The surface that the starting binder covers on vacuolar protein sorting-associated protein 2-like protein 1, from flowering plants, is largely hydrophobic, rich in leucine, isoleucine and methionine. The binder is a helical miniprotein of 94 residues. Every structure and outcome here is computed, with no experimental measurement behind it.

Target: MSFLFGQKKSPAELLRENKRMLDKSIREIERERQGLQNQEKKLIAEIKKTAKQGQMGAVKVMAKDLIRTRHQITKFYALKSQLQGVSLRIQTLKSTQAMGEAMKGVTKAMGQMNRQMKPTSFAEDYARV

Starting binder: MSRAIVRLLVRILNILIRLLRLLLRLIVAQTRDRRRRIRQRRAVLAAFRNPLSTIQSLVDGDSPIAQSLISELSEELEEEEEEVEEEEEEEEEA

Predicted starting complex, target first:
Amino acid sequence: MSFLFGQKKSPAELLRENKRMLDKSIREIERERQGLQNQEKKLIAEIKKTAKQGQMGAVKVMAKDLIRTRHQITKFYALKSQLQGVSLRIQTLKSTQAMGEAMKGVTKAMGQMNRQMKPTSFAEDYARV
Amino acid sequence: MSRAIVRLLVRILNILIRLLRLLLRLIVAQTRDRRRRIRQRRAVLAAFRNPLSTIQSLVDGDSPIAQSLISELSEELEEEEEEVEEEEEEEEEA
């Protein structure tokens, strides 16, 4: 009753479907991280150029953006690592103990997601841009 | 972060919630000890509490699909809470 009507899928099939969606999201996170890393490189080059021109007020603003970009890169890298760990644990579920370890891994990843999504750390970075 | 990145993070959290719920059902199906089942269900409920509240605050009406998933998960969590409370009451009476 508490589960979906109209479609019977085995637990193994449901795990594979969720693992596939997770792996796709991991690739999307990595793509975003790589984009931020490219932005970091461009911003560093612009800061050096602007500093040579003596425009130190603009450098201050750009340095602020660089710090935010680096924090975002670190957050995405940490998230990717946690999700990859979950994906590996789901792949090798052979016992009740393995299922328990996978639950612990998912719980840890959810905690990290919650910390990254909290208004004080997440919304502050987001609102300033 | 752009709105697209926020939606990606919410999607990932929903996947994690679905995985945790599925893992709980698999472990509970193999566990005959009622006290162990109650502990496992309580652990899952605790894991959902803060992330679900955070998702709800971030996606206010931005995505009908995300709202539908959040509503379904909230209903299932309420059902799990009721089932756990019923099992605890039965355990205490026995």

The binder's first helix runs along target Leu22, Ile29, Leu83 and Ile90, and its second rests on target Met110 and Met117. Each round edits the baseline, the best design so far. Edited residues are always the binder's, and the partners they touch are the target's.

Q: Binder Arg37, in the second helix, has no steady target contact. Is R37A a predicted gain or loss for binding?

A: Seemingly a wash, so the baseline stays. Ala37 has no steady partner either, suggesting that this position matters little.

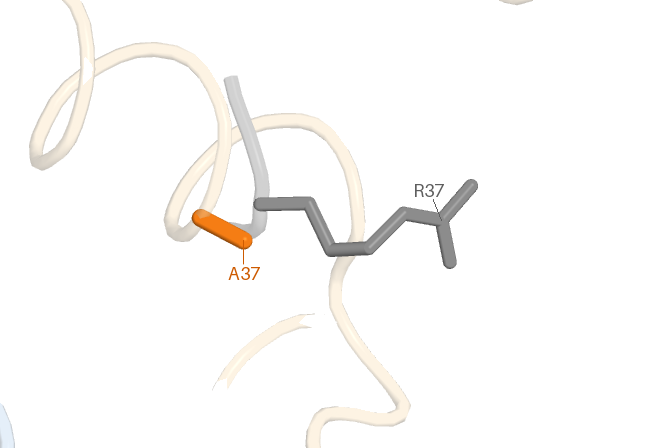
R37A, with no target residue close enough to draw; close-ups show old side chains gray, new ones orange and target residues blue. These views use one predicted model apiece and draw its polar contacts as dashes; the text counts only contacts that most of the models share.

Q: In the first helix, Leu19 touches target Asn18 and Ile90, and Leu26 touches Pro11 and Met99. Loop residue Asp33 has no steady partner, and second-helix Ala47 grazes Thr107 and Met110. Is L19I/L26M/D33N/A47L a predicted upgrade or downgrade?

A: An upgrade, and the new baseline. Ile19 adds target Leu15, Leu47 settles against Thr107, Met26 keeps the same partners and Asn33 stays free. Fuller hydrophobic packing may explain it, though no edit can take the credit alone.

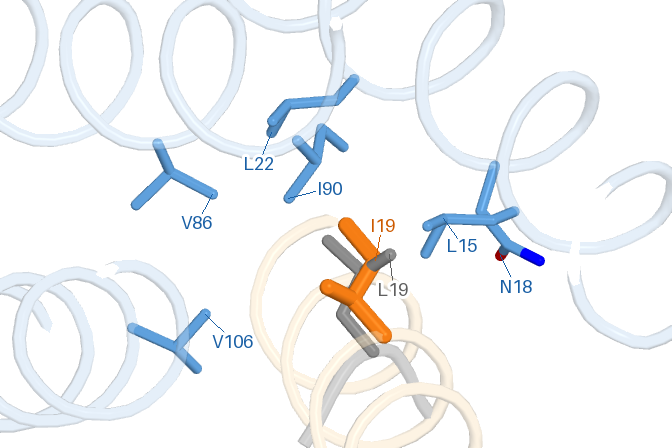
L19I with target Leu15, Asn18, Leu22 and Ile90.

Q: Leu8 lies against target Ser25, Glu28 and Ile29, Arg18 against Asn18, and Ile19 against Leu15, Asn18 and Ile90. Val44 brushes Met103. With L8Y/R18Y/I19V/V44L, would the modelled binder hold on more firmly?

A: No, far less firmly, and the edits are dropped. Tyr8 trades target Ser25 and Ile29 for Glu32, Leu44 has no steady contact, and Tyr18 and Val19 keep their partners. Losing hydrophobic contact with Ile29 may contribute.

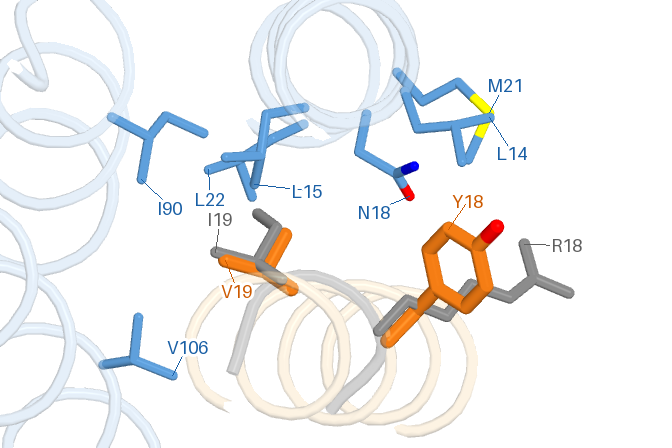
I19V and R18Y with target Leu15, Asn18 and Ile90.

Q: Arg25 grazes target Pro11 and Leu14, Val28 has no steady partner, Phe48 touches Met110 and Leu58 touches Met117. Does R25Q/V28K/F48T/L58M improve predicted binding?

A: No, it is on a par, so the baseline stays. Thr48 and Met58 retain their methionine partners, Gln25 still grazes Pro11 and Lys28 is free, leaving the interface much as it was.

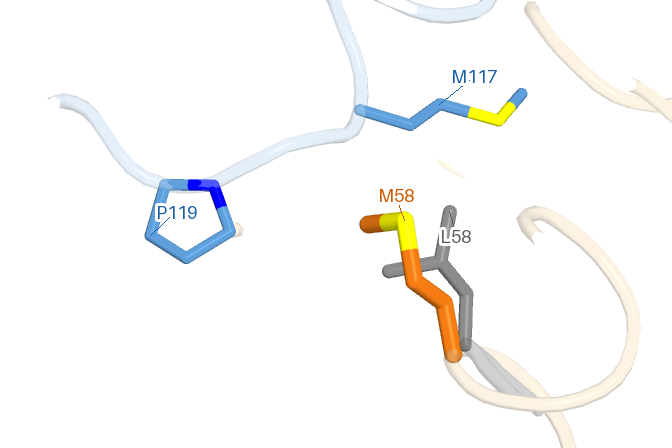
L58M with target Met117 and Pro119.

Q: Pro51, in the second helix, sits against target Met110. Is P51A a predicted gain or loss?

A: Seemingly a large gain, and it becomes the baseline. The pose shifts: Ala51 only brushes target Leu79, Gln82 and Leu83, but its helix now lies along the stretch from Lys75 to Arg89. Binder Ile19 gains target Leu22, and binder Leu23 gains Leu15 and Ile90, while Leu9 and Ile12 leave Met113. Proline lacks a backbone NH and constrains helices, so removing it may allow this arrangement.

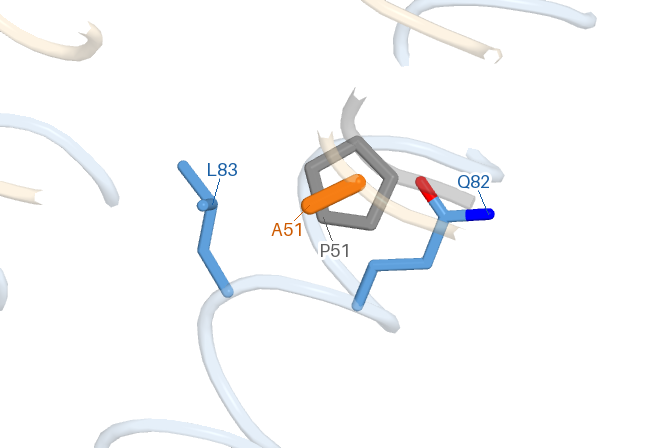
P51A with target Gln82 and Leu83.

Q: Ile5 touches target Glu32 and Phe76, Leu9 grazes Leu79, binder Leu22 meets Pro11, Leu14 and Leu15, and Phe48 covers Val86. Is I5K/L9Q/L22F/F48Y a predicted upgrade or downgrade?

A: A steep downgrade, so it is discarded. In a different pose, Lys5 barely reaches target Gln72, Gln9 meets Met113 and Met117, Phe22 swaps Leu14 for Leu93, and Tyr48 loses steady contact. More polar side chains probably suit Phe76 and Val86 poorly, though the effects cannot be separated.

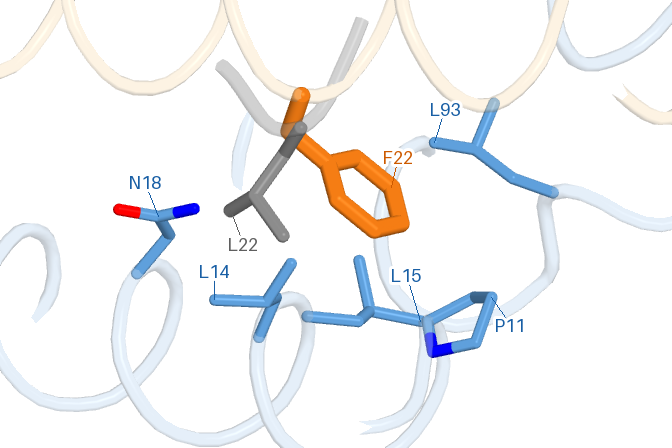
L22F with target Pro11, Leu15 and Leu93.

Q: Leu16 touches target Leu83 and Val86, Met26 touches Pro11, Ala12 and Leu93, and Gln30 touches Leu93 and Gln97. Ala51 brushes Leu79, Gln82 and Leu83. Would L16F/M26I/Q30N/A51M give a firmer modelled hold?

A: No, a much weaker one; the baseline stays. Met51 presses against target Gln82, Leu83 and Val86, but Phe16 loses Val86, Ile26 touches only Leu15 and Asn30 has no steady partner. Shorter reach at 26 and 30 may loosen that end of the helix.

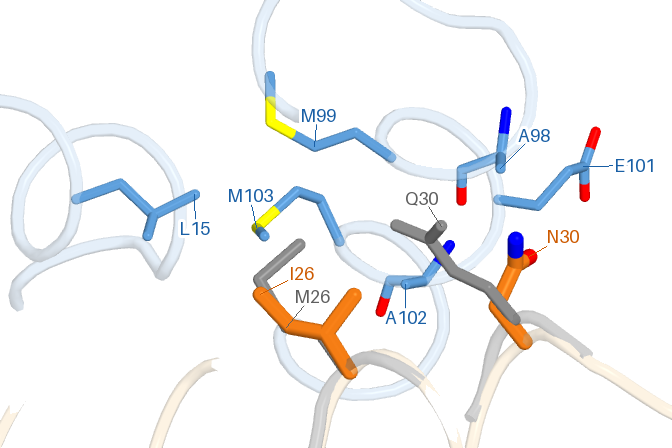
M26I and Q30N with target Leu15, Met99 and Ala102.

Q: Arg25 grazes target Pro11, and Ala51 grazes Leu79, Gln82 and Leu83. Ile55 rests on Leu79, and Leu58 on Lys75 and Phe76. Does R25M/A51G/I55R/L58S improve predicted binding?

A: No, it declines sharply, and the edits are dropped. Met25 still grazes Pro11, but Gly51, Arg55 and Ser58 have no steady contacts, and the pose shifts back toward target Met113 and Met117. Stripping hydrophobic side chains from the second helix probably unseats it.

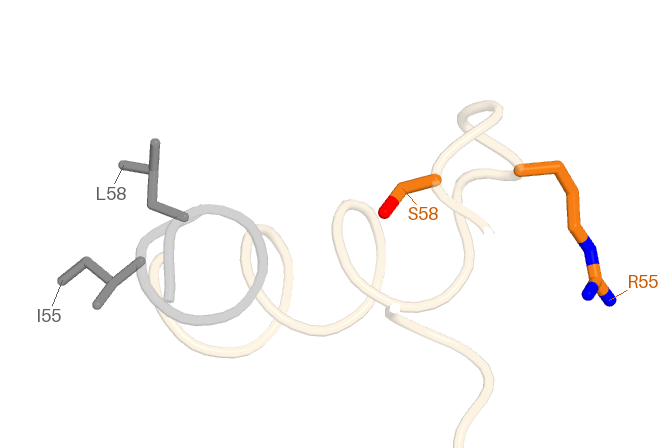
L58S and I55R, with no target residue close enough to draw.

Q: Val44, in the second helix, leans on target Arg89. Is V44M a predicted gain or loss?

A: Seemingly a large loss, so valine stays. Met44 meets target Met103 instead, and the shifted pose gives up the contacts that binder Ile19 and Leu23 gained with P51A. A longer side chain may fit poorly beside Arg89, or favor the competing methionine-rich surface.

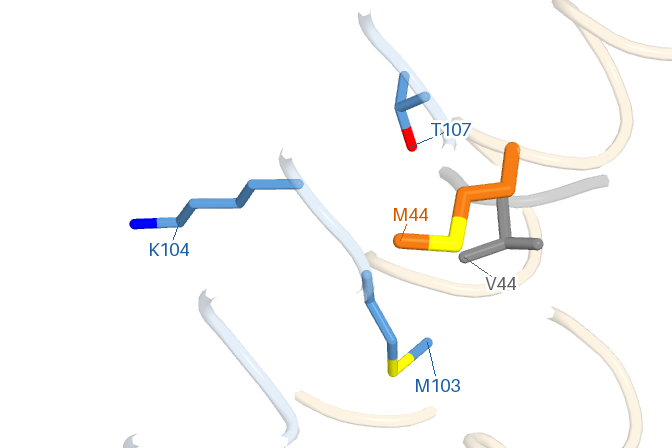
V44M with target Met103, Lys104 and Thr107.

Q: Leu58 now touches target Lys75 and Phe76. Is L58M alone a predicted upgrade or downgrade?

A: Neither; it is a sideways move and is not kept. Met58 holds both partners and adds Leu79, so either hydrophobic side chain appears adequate.

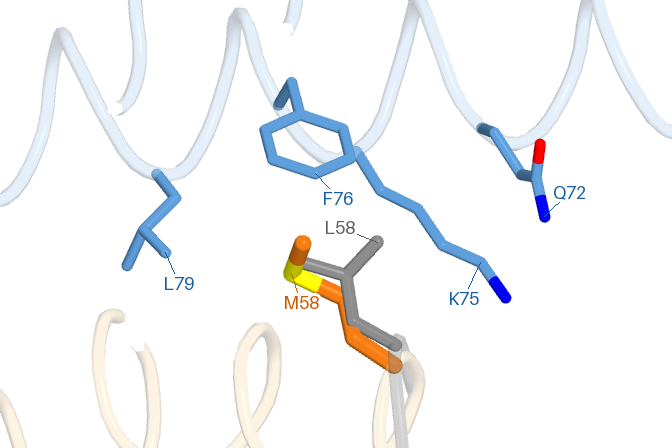
L58M with target Lys75, Phe76 and Leu79.

Q: Met26 touches target Pro11, Ala12 and Leu93, Leu47 covers Gly85 and Val86, and Phe48 also meets Val86. Ser57 contacts Lys75, with a backbone hydrogen bond. Would M26L/L47E/F48Y/S57A give a firmer modelled hold?

A: No, a far weaker one; the baseline stays. The pose shifts, with Leu26 on target Pro11 and Met99, Glu47 on Lys104, Ala57 grazing Asn114 and Tyr48 free. Bringing a charge and a hydroxyl to hydrophobic Val86 is a plausible cause.

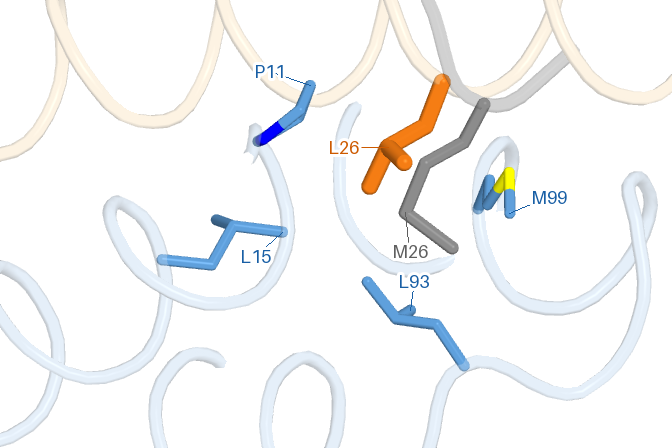
M26L with target Pro11, Leu93 and Met99.

Q: Asn50 lies against target Gln82 and shares a backbone hydrogen bond with it. Does N50Q improve predicted binding?

A: No, it declines sharply, so asparagine stays. The pose moves toward target Met113, and Gln50 barely reaches Asn114. Both side chains are amides, so the extra length probably upsets the local geometry.

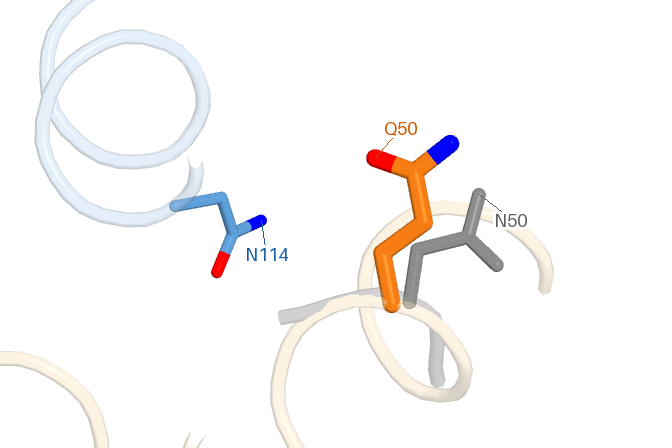
N50Q with target Asn114.

Q: Ser57 touches target Lys75, with a backbone hydrogen bond. Is S57D a predicted gain or loss?

A: Seemingly neither, and it is not kept. Asp57 forms a salt bridge with Lys75 while the backbone bond disappears, perhaps an even trade.

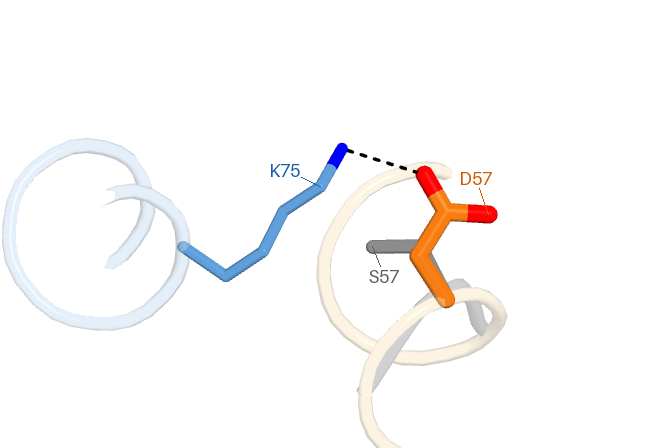
S57D with target Lys75.

Q: Ala43, in the second helix, has no steady target contact. Is A43E a predicted upgrade or downgrade?

A: A sideways move, leaving the baseline unchanged. Glu43 finds no partner, which probably makes its charge harmless.

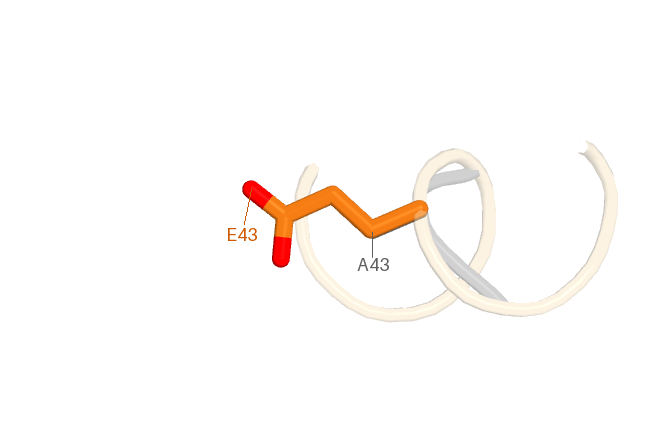
A43E, with no target residue close enough to draw.

Q: Leu8 touches target Ser25, Glu28 and Ile29, and Ala51 brushes Leu79, Gln82 and Leu83. Thr54 touches Lys75 and Leu79 and hydrogen-bonds to Gln82, while Ser57 bonds to Lys75. Would L8I/A51T/T54Q/S57D give a firmer modelled hold?

A: No, about as firm as before, so the baseline stays. Ile8 keeps target Glu28 and Ile29, Thr51 meets Gln82, Gln54 lies on Ala78 and Leu79, and Asp57 retains the backbone bond. Position 54 loses its hydrogen bond, but both helices appear to stay seated.

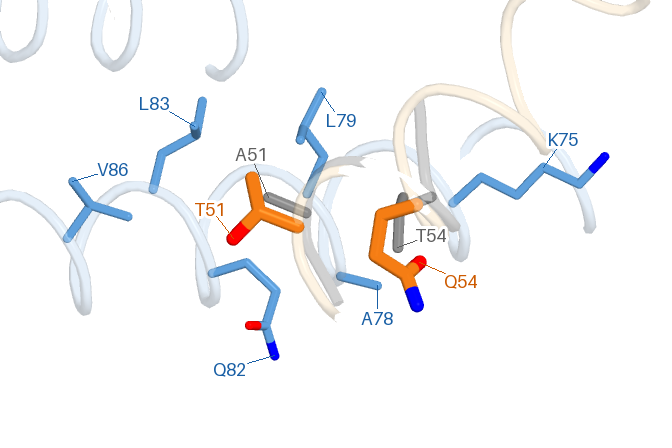
T54Q and A51T with target Ala78, Leu79 and Gln82.

Q: Glu93, in the binder's third helix, has no steady target contact. Does E93A improve predicted binding?

A: No, it is on a par and is not kept. Ala93 also lies outside the interface.

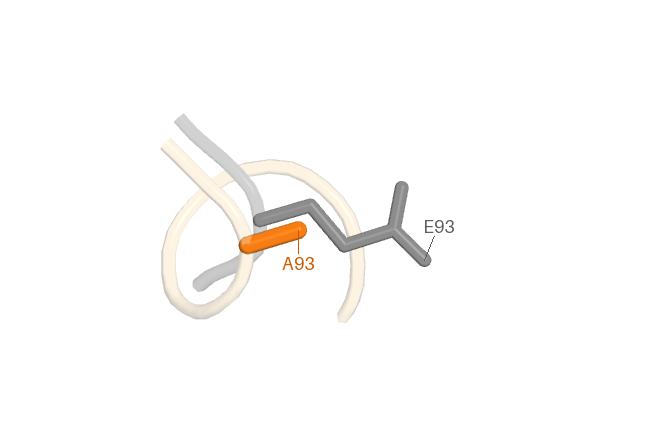
E93A, with no target residue close enough to draw.

The best design carries L19I/L26M/D33N/A47L/P51A. It is predicted to bind far better than the start, with a confidently modelled interface.

Final binder: MSRAIVRLLVRILNILIRILRLLLRMIVAQTRNRRRRIRQRRAVLALFRNALSTIQSLVDGDSPIAQSLISELSEELEEEEEEVEEEEEEEEEA

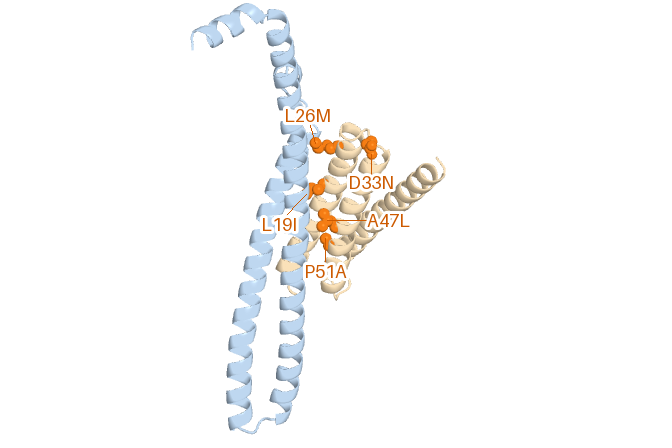
The final complex, target pale blue and binder pale orange, with side chains that differ from the start as orange spheres.

For this target, the predictions favor two largely hydrophobic helical faces. On the binder's first helix, aliphatic side chains at 5, 8, 12, 15, 16, 19, 22 and 23 cover the target's Leu15, Leu22, Ile29, Phe76, Leu83 and Ile90. Binder Met26 and Gln30 reach target Leu93, while binder Arg11 pairs with target Glu28 and binder Arg18 bonds to target Asn18.

On the second helix, they favor compact Val44 against target Arg89, Leu47 and Phe48 over target Val86, short Asn50 beside target Gln82, and alanine rather than proline at 51. Binder Ile55 and a leucine or methionine at 58 cover target Leu79 and Phe76, and serine or aspartate at 57 suits target Lys75.

The clearest things to avoid are Pro51, Met44 and Gln50, each tested alone. Polar or charged replacements at 5, 47, 48, 55 and 58 also look unfavorable in the final pose, though that evidence comes from combined edits.